Nanobody substitutions against a YbjN domain-containing protein

The target, a YbjN domain-containing protein from Candidatus Thorarchaeota: MSKLDDIAALLDEIEIIYTREEAGLLMVWDTAQFDDLKVLILASPDENWIFITALFTKFSKIPQEEQHKLMYDMLVSSWKVNGVKFVITKDDYISVTAETNDTDLTGEELRTLIDNTVGACDVLATFTPGYGD

The starting binder, a nanobody (VHH): EVQLVESGGGVVQPGGSLRLSCAASGSISGAILMAWYRQAPGKQRELVALILSNGFAVSADSVKGRFTISRVNAKDTVYLQMNSLRPEDTALYYCYMLSMSKRPSLQYWGQGTLVTVSS

Backbone model:
């Protein structure tokens, strides 16, 4: 049984709709700021970690005069939003990511991680109007 | 199903203050977030402020420093304190809830409360 198989069983238990993709488990969420927000659950190669992540636009597409404020707001939000980090990936994507290595993860705890990630995406949209689709 | 009912709107002079309230018919303690949006005639609806379950709040740049969102989970109520009001703040103000559910998410909108800033 893979880590993602265990997570899929938890998603079934808490009745979250997902699809299996090559990379992981894909959820799609609607919020006031997003239609079809894609949130992906991944496992580390050693199966010890899971990541709940959403990708946005590339950082390089943000106007240069806005980049400093955006980075500052992302760092502050990483401090204030529970269990989530606002990051720039190695491929230049602005991203929101939660992670855990909890071996006894419950459906309720998984729901909390997902909720924190989705809420953080709406926070990020306040800093990136017009770039979050 | 949750119903959101806004109150506290009205007519106020520039520089004045208003406090909007949003009463929920169900618990807000499990909501992913609560927010206030506004829509002026002929304009798209825009975020005013949002607040996460842990109390972290974000406001739109246009209202930063003047408007404060807060929530009292024990009363299932969200507030918007509006200070130093300007004519451009005139709009219909909506309460919004992004809720935990069995499905990926449920969105709830109030019917709105009108704020008019005029001399």
């Amino acid at each position: 049984m893979s880590k993602l198989d265990d997570i899929a069983a938890l998603l079934d238990e808490i009745e979250i709709i997902y699809t299996r993709e090559e990379a992981g488990l894909l959820m799609v969420w609607d919020t006031a700021q997003f239609d079809d927000l894609k949130v992906l659950i991944l496992a580390s190669p050693d199966e010890n970690w899971i990541f709940i992540t959403a990708l946005f636009t590339k950082f390089s597409k943000i106007p240069q005069e806005e980049q400093h404020k955006l980075m500052y707001d992302m760092l502050v939000s990483s401090w204030k939003v529970n269990g989530v980090k606002f990051v720039i990936t190695k491929d230049d994507y602005i991203s929101v990511t939660a992670e855990t290595n909890d071996t006894d993860l419950t459906g309720e705890e998984l729901r909390t991680l997902i909720d924190n990630t989705v809420g953080a995406c709406d926070v990020l949209a306040t800093f990136t109007p017009g770039y979050g689709d | 199903e949750v119903q959101l009912v806004e109150s506290g709107g009205g007519v106020v002079q520039p520089g004045g203050s208003l406090r909007l309230s949003c009463a929920a018919s169900g618990s807000i303690s499990g909501a992913i977030l609560m927010a206030w949006y506004r829509q002026a005639p002929g304009k798209q609806r825009e975020l005013v402020a949002l607040i996460l379950s842990n109390g972290f709040a974000v406001s739109a740049d246009s209202v930063k420093g003047r408007f404060t969102i807060s929530r009292v989970n024990a009363k299932d109520t969200v507030y918007l304190q509006m200070n130093s009001l300007r004519p451009e703040d005139t709009a219909l103000y909506y309460c919004y809830m992004l809720s935990m559910s069995k499905r990926p998410s449920l969105q709830y909108w109030g019917q709105g409360t009108l704020v008019t800033v005029s001399s």

The site combines a helical face of the target, including R111, D115, D122 and V123, with the strand and loop from W29 to A32. The nanobody's CDR1 and CDR2 loops meet the helical face, and CDR2 also reaches target K80 to N82. CDR3 spans target E15, W29 and R111. Numbering is sequential along each chain rather than by an antibody scheme. All structures and outcomes here are computed predictions, and real binding may differ. Each design is made from the running best, initially the starting nanobody.

1. What do L98F, K102R, P104N and S105E do in CDR3? The original residues contact target T31, E15, I17/W29 and W29/D30, respectively. Result: The design ranks far worse and is dropped. It has no reliable placement on the target, so no single substitution can be blamed.

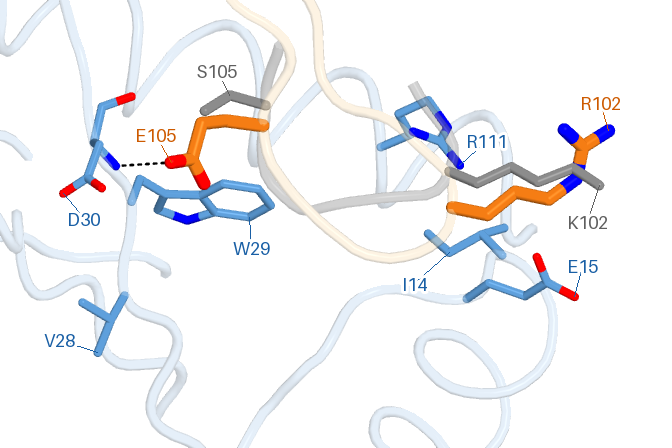
Binder S105E and K102R near target E15, W29 and D30, with old side chains gray, new ones orange and target residues blue. In every panel, a dashed line is a polar contact in that particular model; the text counts only contacts that most of the models share.

2. How does the binder respond to I32P, L33S and F56D? In CDR1, I32 touches target D115 and L33 touches target D122; in CDR2, F56 lies against target K80, V81 and V123. Result: It ranks far lower, with an uncertain pose. Removing three hydrophobic contact residues at once is a plausible cause.

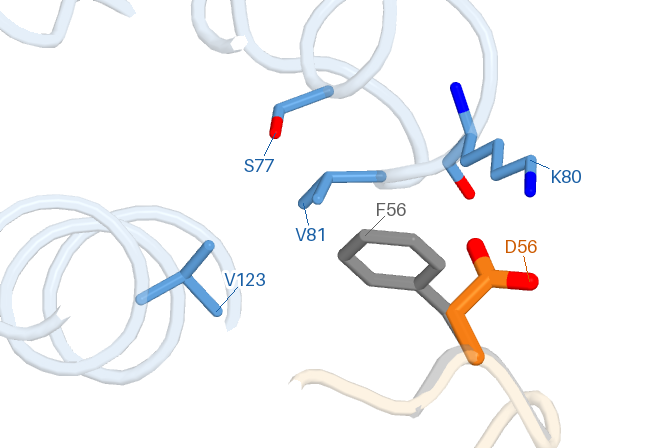
Binder F56D overlaid on the earlier pose, beside target K80, V81 and V123.

3. What follows from I32K, N54R and Y96S? Binder I32 meets target D115, N54 in CDR2 hydrogen-bonds to target N82 and the K80 backbone, and Y96 in CDR3 bonds to the target's A32 backbone. Result: This combination ranks far worse and cannot be placed confidently. Disrupted hydrogen bonds may contribute.

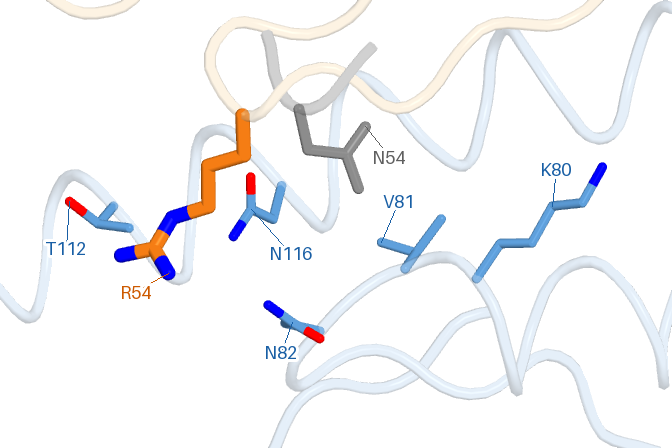
Binder N54R near target K80, V81 and N82.

4. What does S101Y do alone? This CDR3 serine hydrogen-bonds through its backbone to target R111. Result: The ranking is about the same, and the starting design stays the running best. The tyrosine finds no steady partner, suggesting that this side chain matters little.

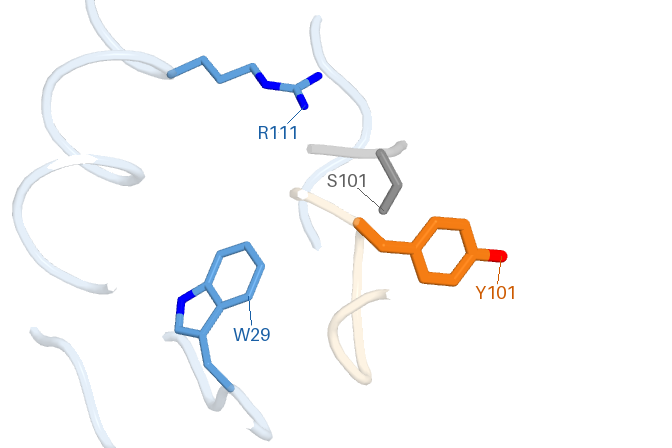
Binder S101Y with target W29 and R111.

5. How does CDR3 fare with Y96V, M100S, K102R and P104G? The old residues touch target A32, R111/D115, E15 and I17/W29, respectively. Result: The design ranks better and becomes the running best. Binder S100 hydrogen-bonds to target D115 and R102 keeps the salt bridge to target E15, while binder V96 and G104 make little or no contact. Serine may suit its charged surroundings better than methionine, and glycine may let the loop relax, but neither effect is isolated.

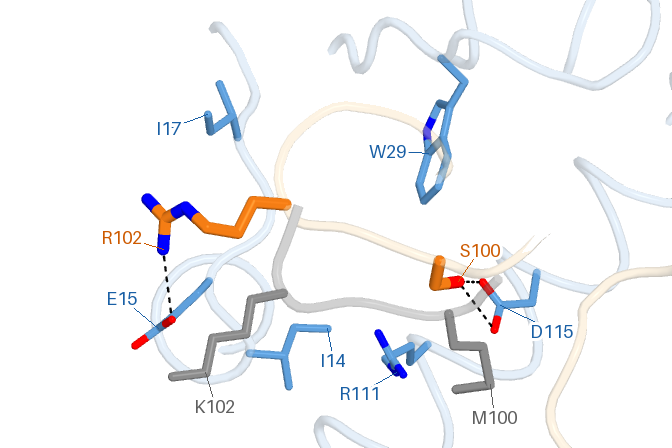
Binder M100S and K102R near target E15, R111 and D115.

6. What happens with three aromatics in CDR3, S100W, S101Y and R102F? Binder S100 bonds to target D115, S101 has no steady partner, and R102 pairs with target E15. Result: The design ranks far lower, without a dependable pose. Since S101Y is tolerated in design 4, bulk at 100 or the loss of charge at 102 is the likelier cause.

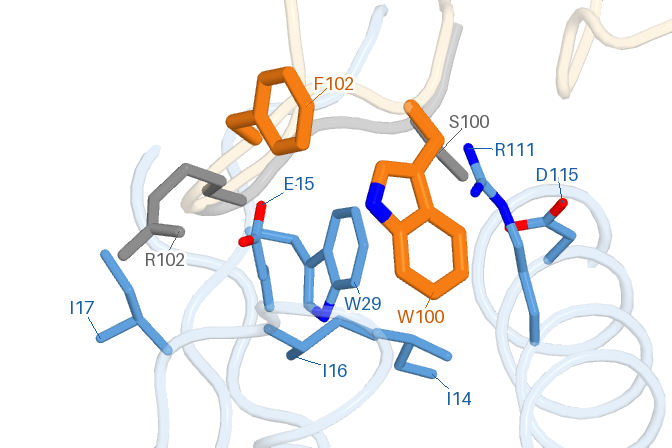
Binder S100W and R102F near target E15, W29, R111 and D115.

7. What about S100H, S101W and S105K? Binder S100 bonds to target D115, S101 lacks a steady contact, and S105 touches target W29 and bonds to the D30 backbone. Result: This design ranks worse. Binder H100 reaches target I16 and W29 and hydrogen-bonds to R111 and D115, but W101 only grazes the target and K105 makes no lasting contact. Losses at 105, and looser packing between binder R102 and target E15, may outweigh the histidine's gains.

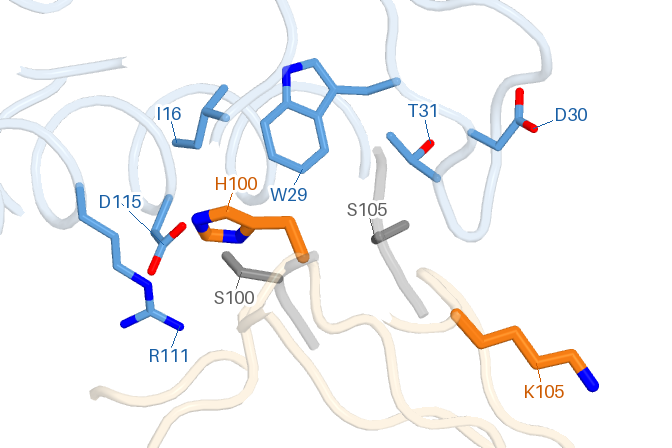
Binder S100H and S105K near target W29, D30, R111 and D115.

8. What is the effect of S105F alone? The CDR3 serine rests against target W29 and bonds to the D30 backbone. Result: The design ranks higher and is the new running best. Phenylalanine gives up that hydrogen bond but spans target W29, D115 and V118. Elsewhere, binder Y37 and the G104 backbone gain hydrogen bonds to target Q33 and R111, respectively. The ring probably helps by covering nonpolar surface between the target's strand and helix.

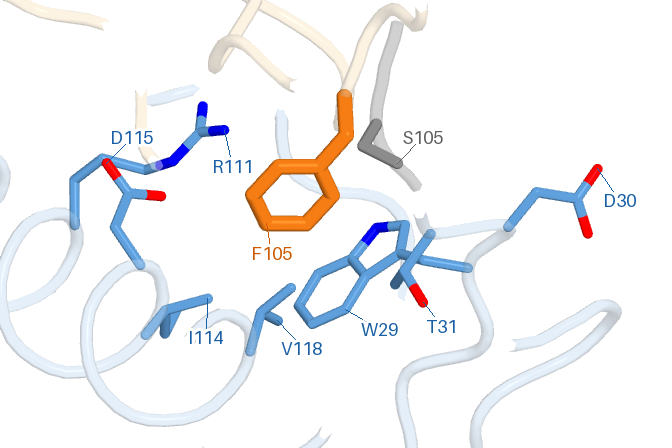
Binder S105F among target W29, I114, D115 and V118.

9. How do L50T, L52W, N54Y and F105Y work together? In CDR2, the leucines cover target V81, G119, D122 and V123, and the asparagine bonds to target K80 and N82. Binder F105 meets target W29, D115 and V118. Result: The design ranks far worse, and its placement is unreliable. Two larger rings may crowd the CDR2 contact, though their effects cannot be separated from the rest.

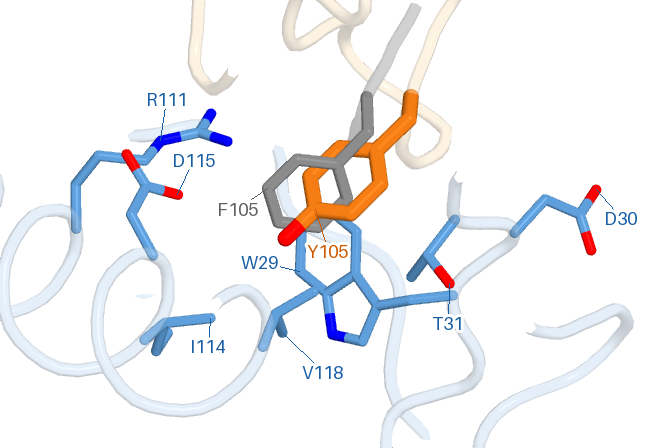
Binder F105Y near target W29, D115 and V118.

10. What does L52W do by itself? The CDR2 leucine sits against target V81, G119 and V123. Result: It ranks far lower, with no trustworthy pose. Tryptophan is probably too large for this spot against the helix, and could alone account for design 9.

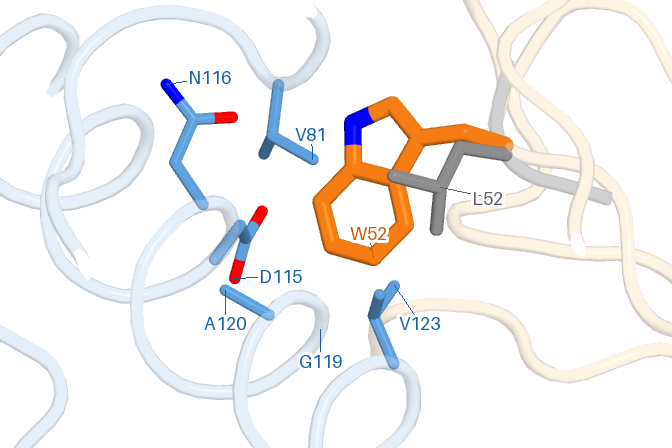
Binder L52W beside target V81, G119 and V123.

11. What comes of Q107S in CDR3? The glutamine touches target T31 and hydrogen-bonds to its backbone. Result: The design ranks lower. Serine only brushes target T31 and A32, and is likely too short to make the bond.

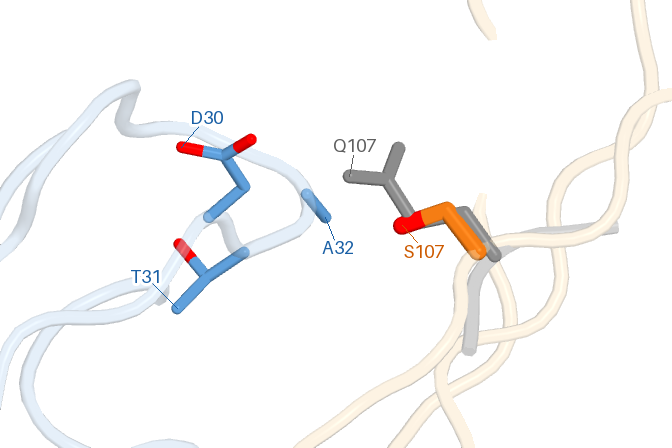
Binder Q107S with target D30, T31 and A32.

12. Where do I32T, S100N and F105Y leave the design? Binder I32 contacts target D115, S100 now only grazes target R111 and D115, and F105 covers target W29, D115 and V118. Result: It ranks far worse. Binder N100 and Y105 both hydrogen-bond to target D115, while T32 scarcely reaches it and binder Q107 loses its packing against target T31. The new bonds may not repay the lost nonpolar contact, but the size of the drop is not well explained.

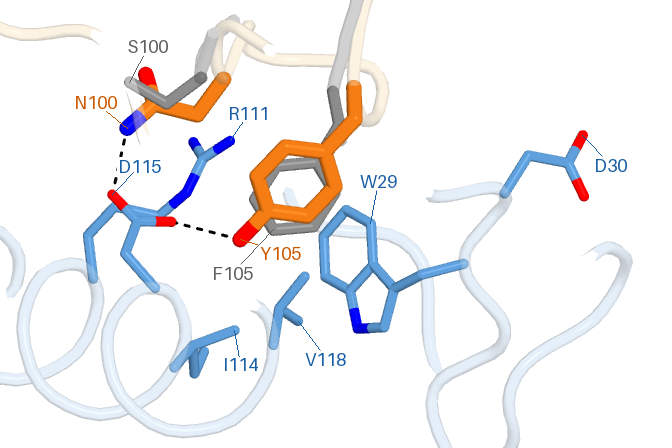
Binder F105Y and S100N near target W29, R111, D115 and V118.

13. What changes with V58Y, S100D, R102S and Q107R? V58 in CDR2 touches target T126 and F127. In CDR3, S100 skims target R111 and D115, R102 meets target E15, and Q107 bonds to target T31. Result: This set ranks far lower. Binder Y58 gains a hydrogen bond to target S77, and R107 and D100 form salt bridges to target D35 and R111. However, the aspartate also lies near negatively charged target D115, and S102 hardly contacts target E15. That repulsion and the lost E15 contact may outweigh the gains.

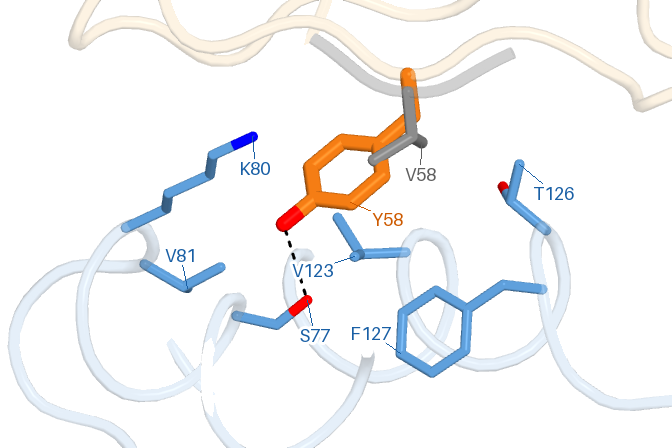
Binder V58Y near target S77, K80, T126 and F127.

14. How do L50Y, S101V and G104E fare? L50 in CDR2 rests on target D122 and V123, and the backbones of S101 and G104 in CDR3 bond to target R111. Result: The design ranks far worse, with no reliable pose. Tyrosine may crowd the helix, or replacing glycine may disturb the loop's shape.

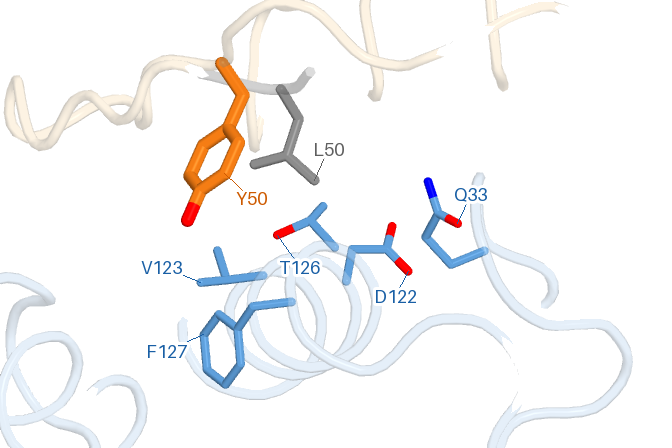
Binder L50Y near target D122, V123 and T126.

15. What does V96Y, restoring the starting residue, do? The CDR3 valine has no steady target contact. Result: The design ranks about level, so valine stays. Tyrosine again touches target A32 and bonds to its backbone, while framework Y37 loses its own bond there. The exchange may roughly cancel out.

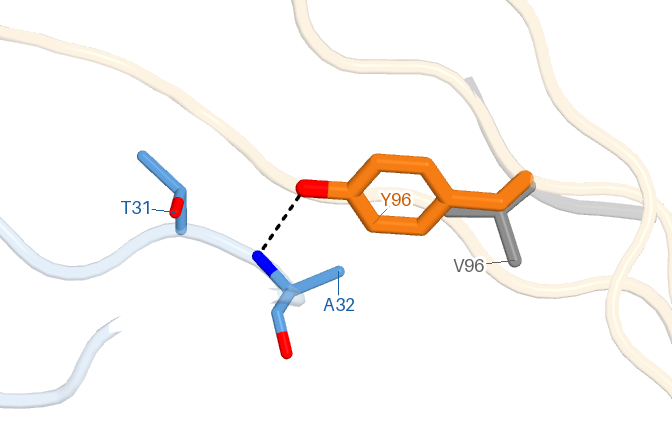
Binder V96Y beside target T31 and A32.

16. What happens with A31I and L33Y in CDR1 plus S100R in CDR3? Binder A31 has no steady partner, L33 touches target D122, and S100 lightly contacts target R111 and D115. Result: The design ranks better, and all three substitutions enter the running best. Binder Y33 lies against target G119 and hydrogen-bonds to D122. Binder R100 forms salt bridges with target E108 and D115, despite the nearby positive R111, while I31 makes no steady contact. Better pairing with the helix's acidic residues is the likely benefit, though no substitution can be credited alone.

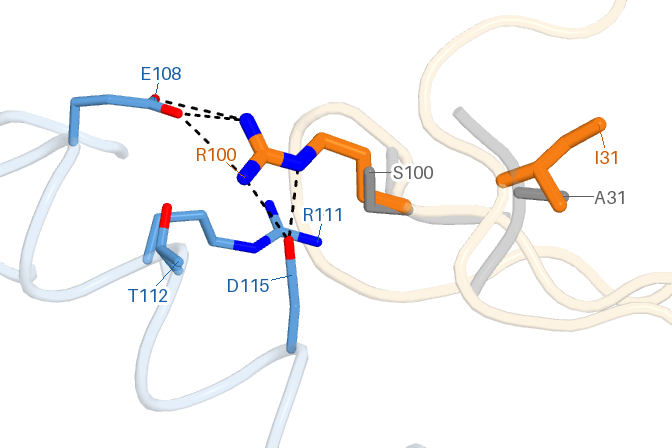
Binder S100R and A31I, with target E108, R111 and D115.

17. How does CDR2 take L50V, L52Y and N54D? Binder L50 touches target D122 and V123, L52 touches target V81, and N54 bonds to target K80 and N82. Result: The design ranks far lower and has no dependable placement. A ring at 52 may cause crowding, as inferred for L52W, although the other substitutions could also contribute.

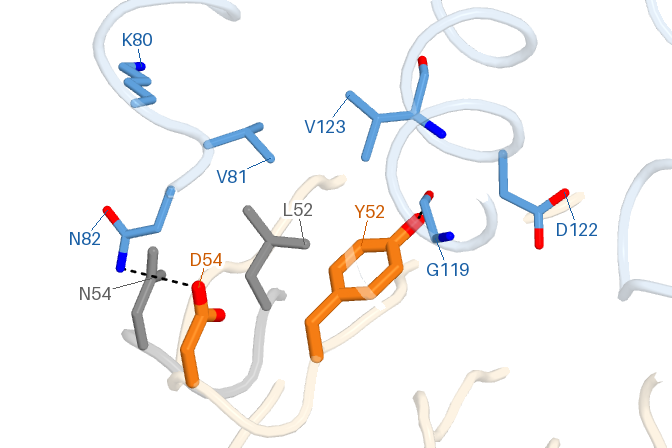
Binder L52Y and N54D near target K80, V81, N82 and G119.

18. What does R100M, a return to the starting residue, do? The CDR3 arginine lies along target R111 and pairs with E108 and D115. Result: The design ranks far worse, so arginine stays. Methionine still touches target R111 but cannot form the salt bridges, which suggests that the charge matters and a long side chain is not enough.

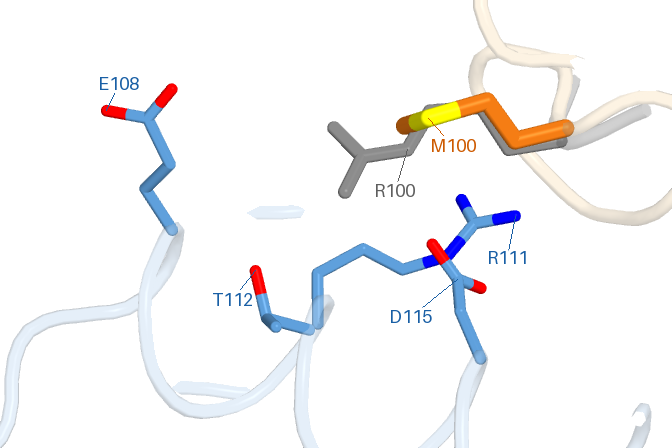
Binder R100M near target E108, R111, T112 and D115.

The overall best is design 16, which ranks far better than the start and has a confidently predicted interface. Relative to the start, it carries A31I, L33Y, Y96V, M100R, K102R, P104G and S105F.

Its sequence: EVQLVESGGGVVQPGGSLRLSCAASGSISGIIYMAWYRQAPGKQRELVALILSNGFAVSADSVKGRFTISRVNAKDTVYLQMNSLRPEDTALYYCVMLSRSRRGFLQYWGQGTLVTVSS

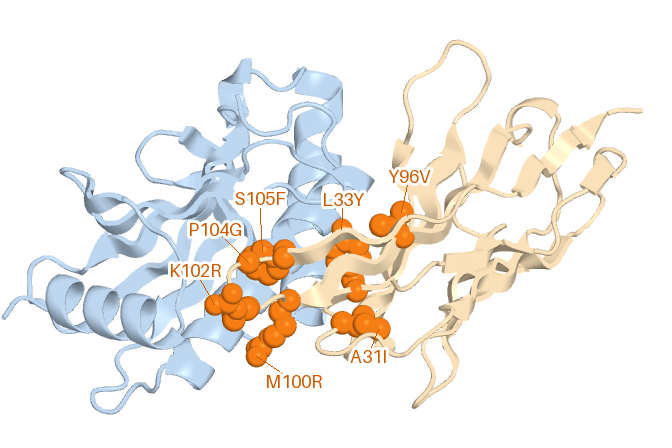
The final complex, with the target pale blue, the binder pale orange and side chains that differ from the start as orange spheres.

What does this target want from a binder? In CDR3, the predictions favor a long, positive side chain at 100 reaching target E108 and D115, a nonpolar ring at 105 against target W29 and V118, and glutamine at 107 bonding to the target's T31 backbone. In CDR2, they favor leucine over a large ring at 52, beside target V81. Single substitutions support each of these choices.

Less certainly, because they change only in groups, the predictions favor binder Y33 at target D122, a positive residue at 102 near target E15, and keeping binder G104, the hydrogen-bonding N54 and the hydrophobic I32, L50 and F56. Binder positions 96 and 101 appear more forgiving. The changes to avoid are a bulky aromatic at 52, loss of the charge at 100 and shortening at 107. Extra hydrogen bonds are no guarantee of better predicted binding when existing packing or charge pairing is lost.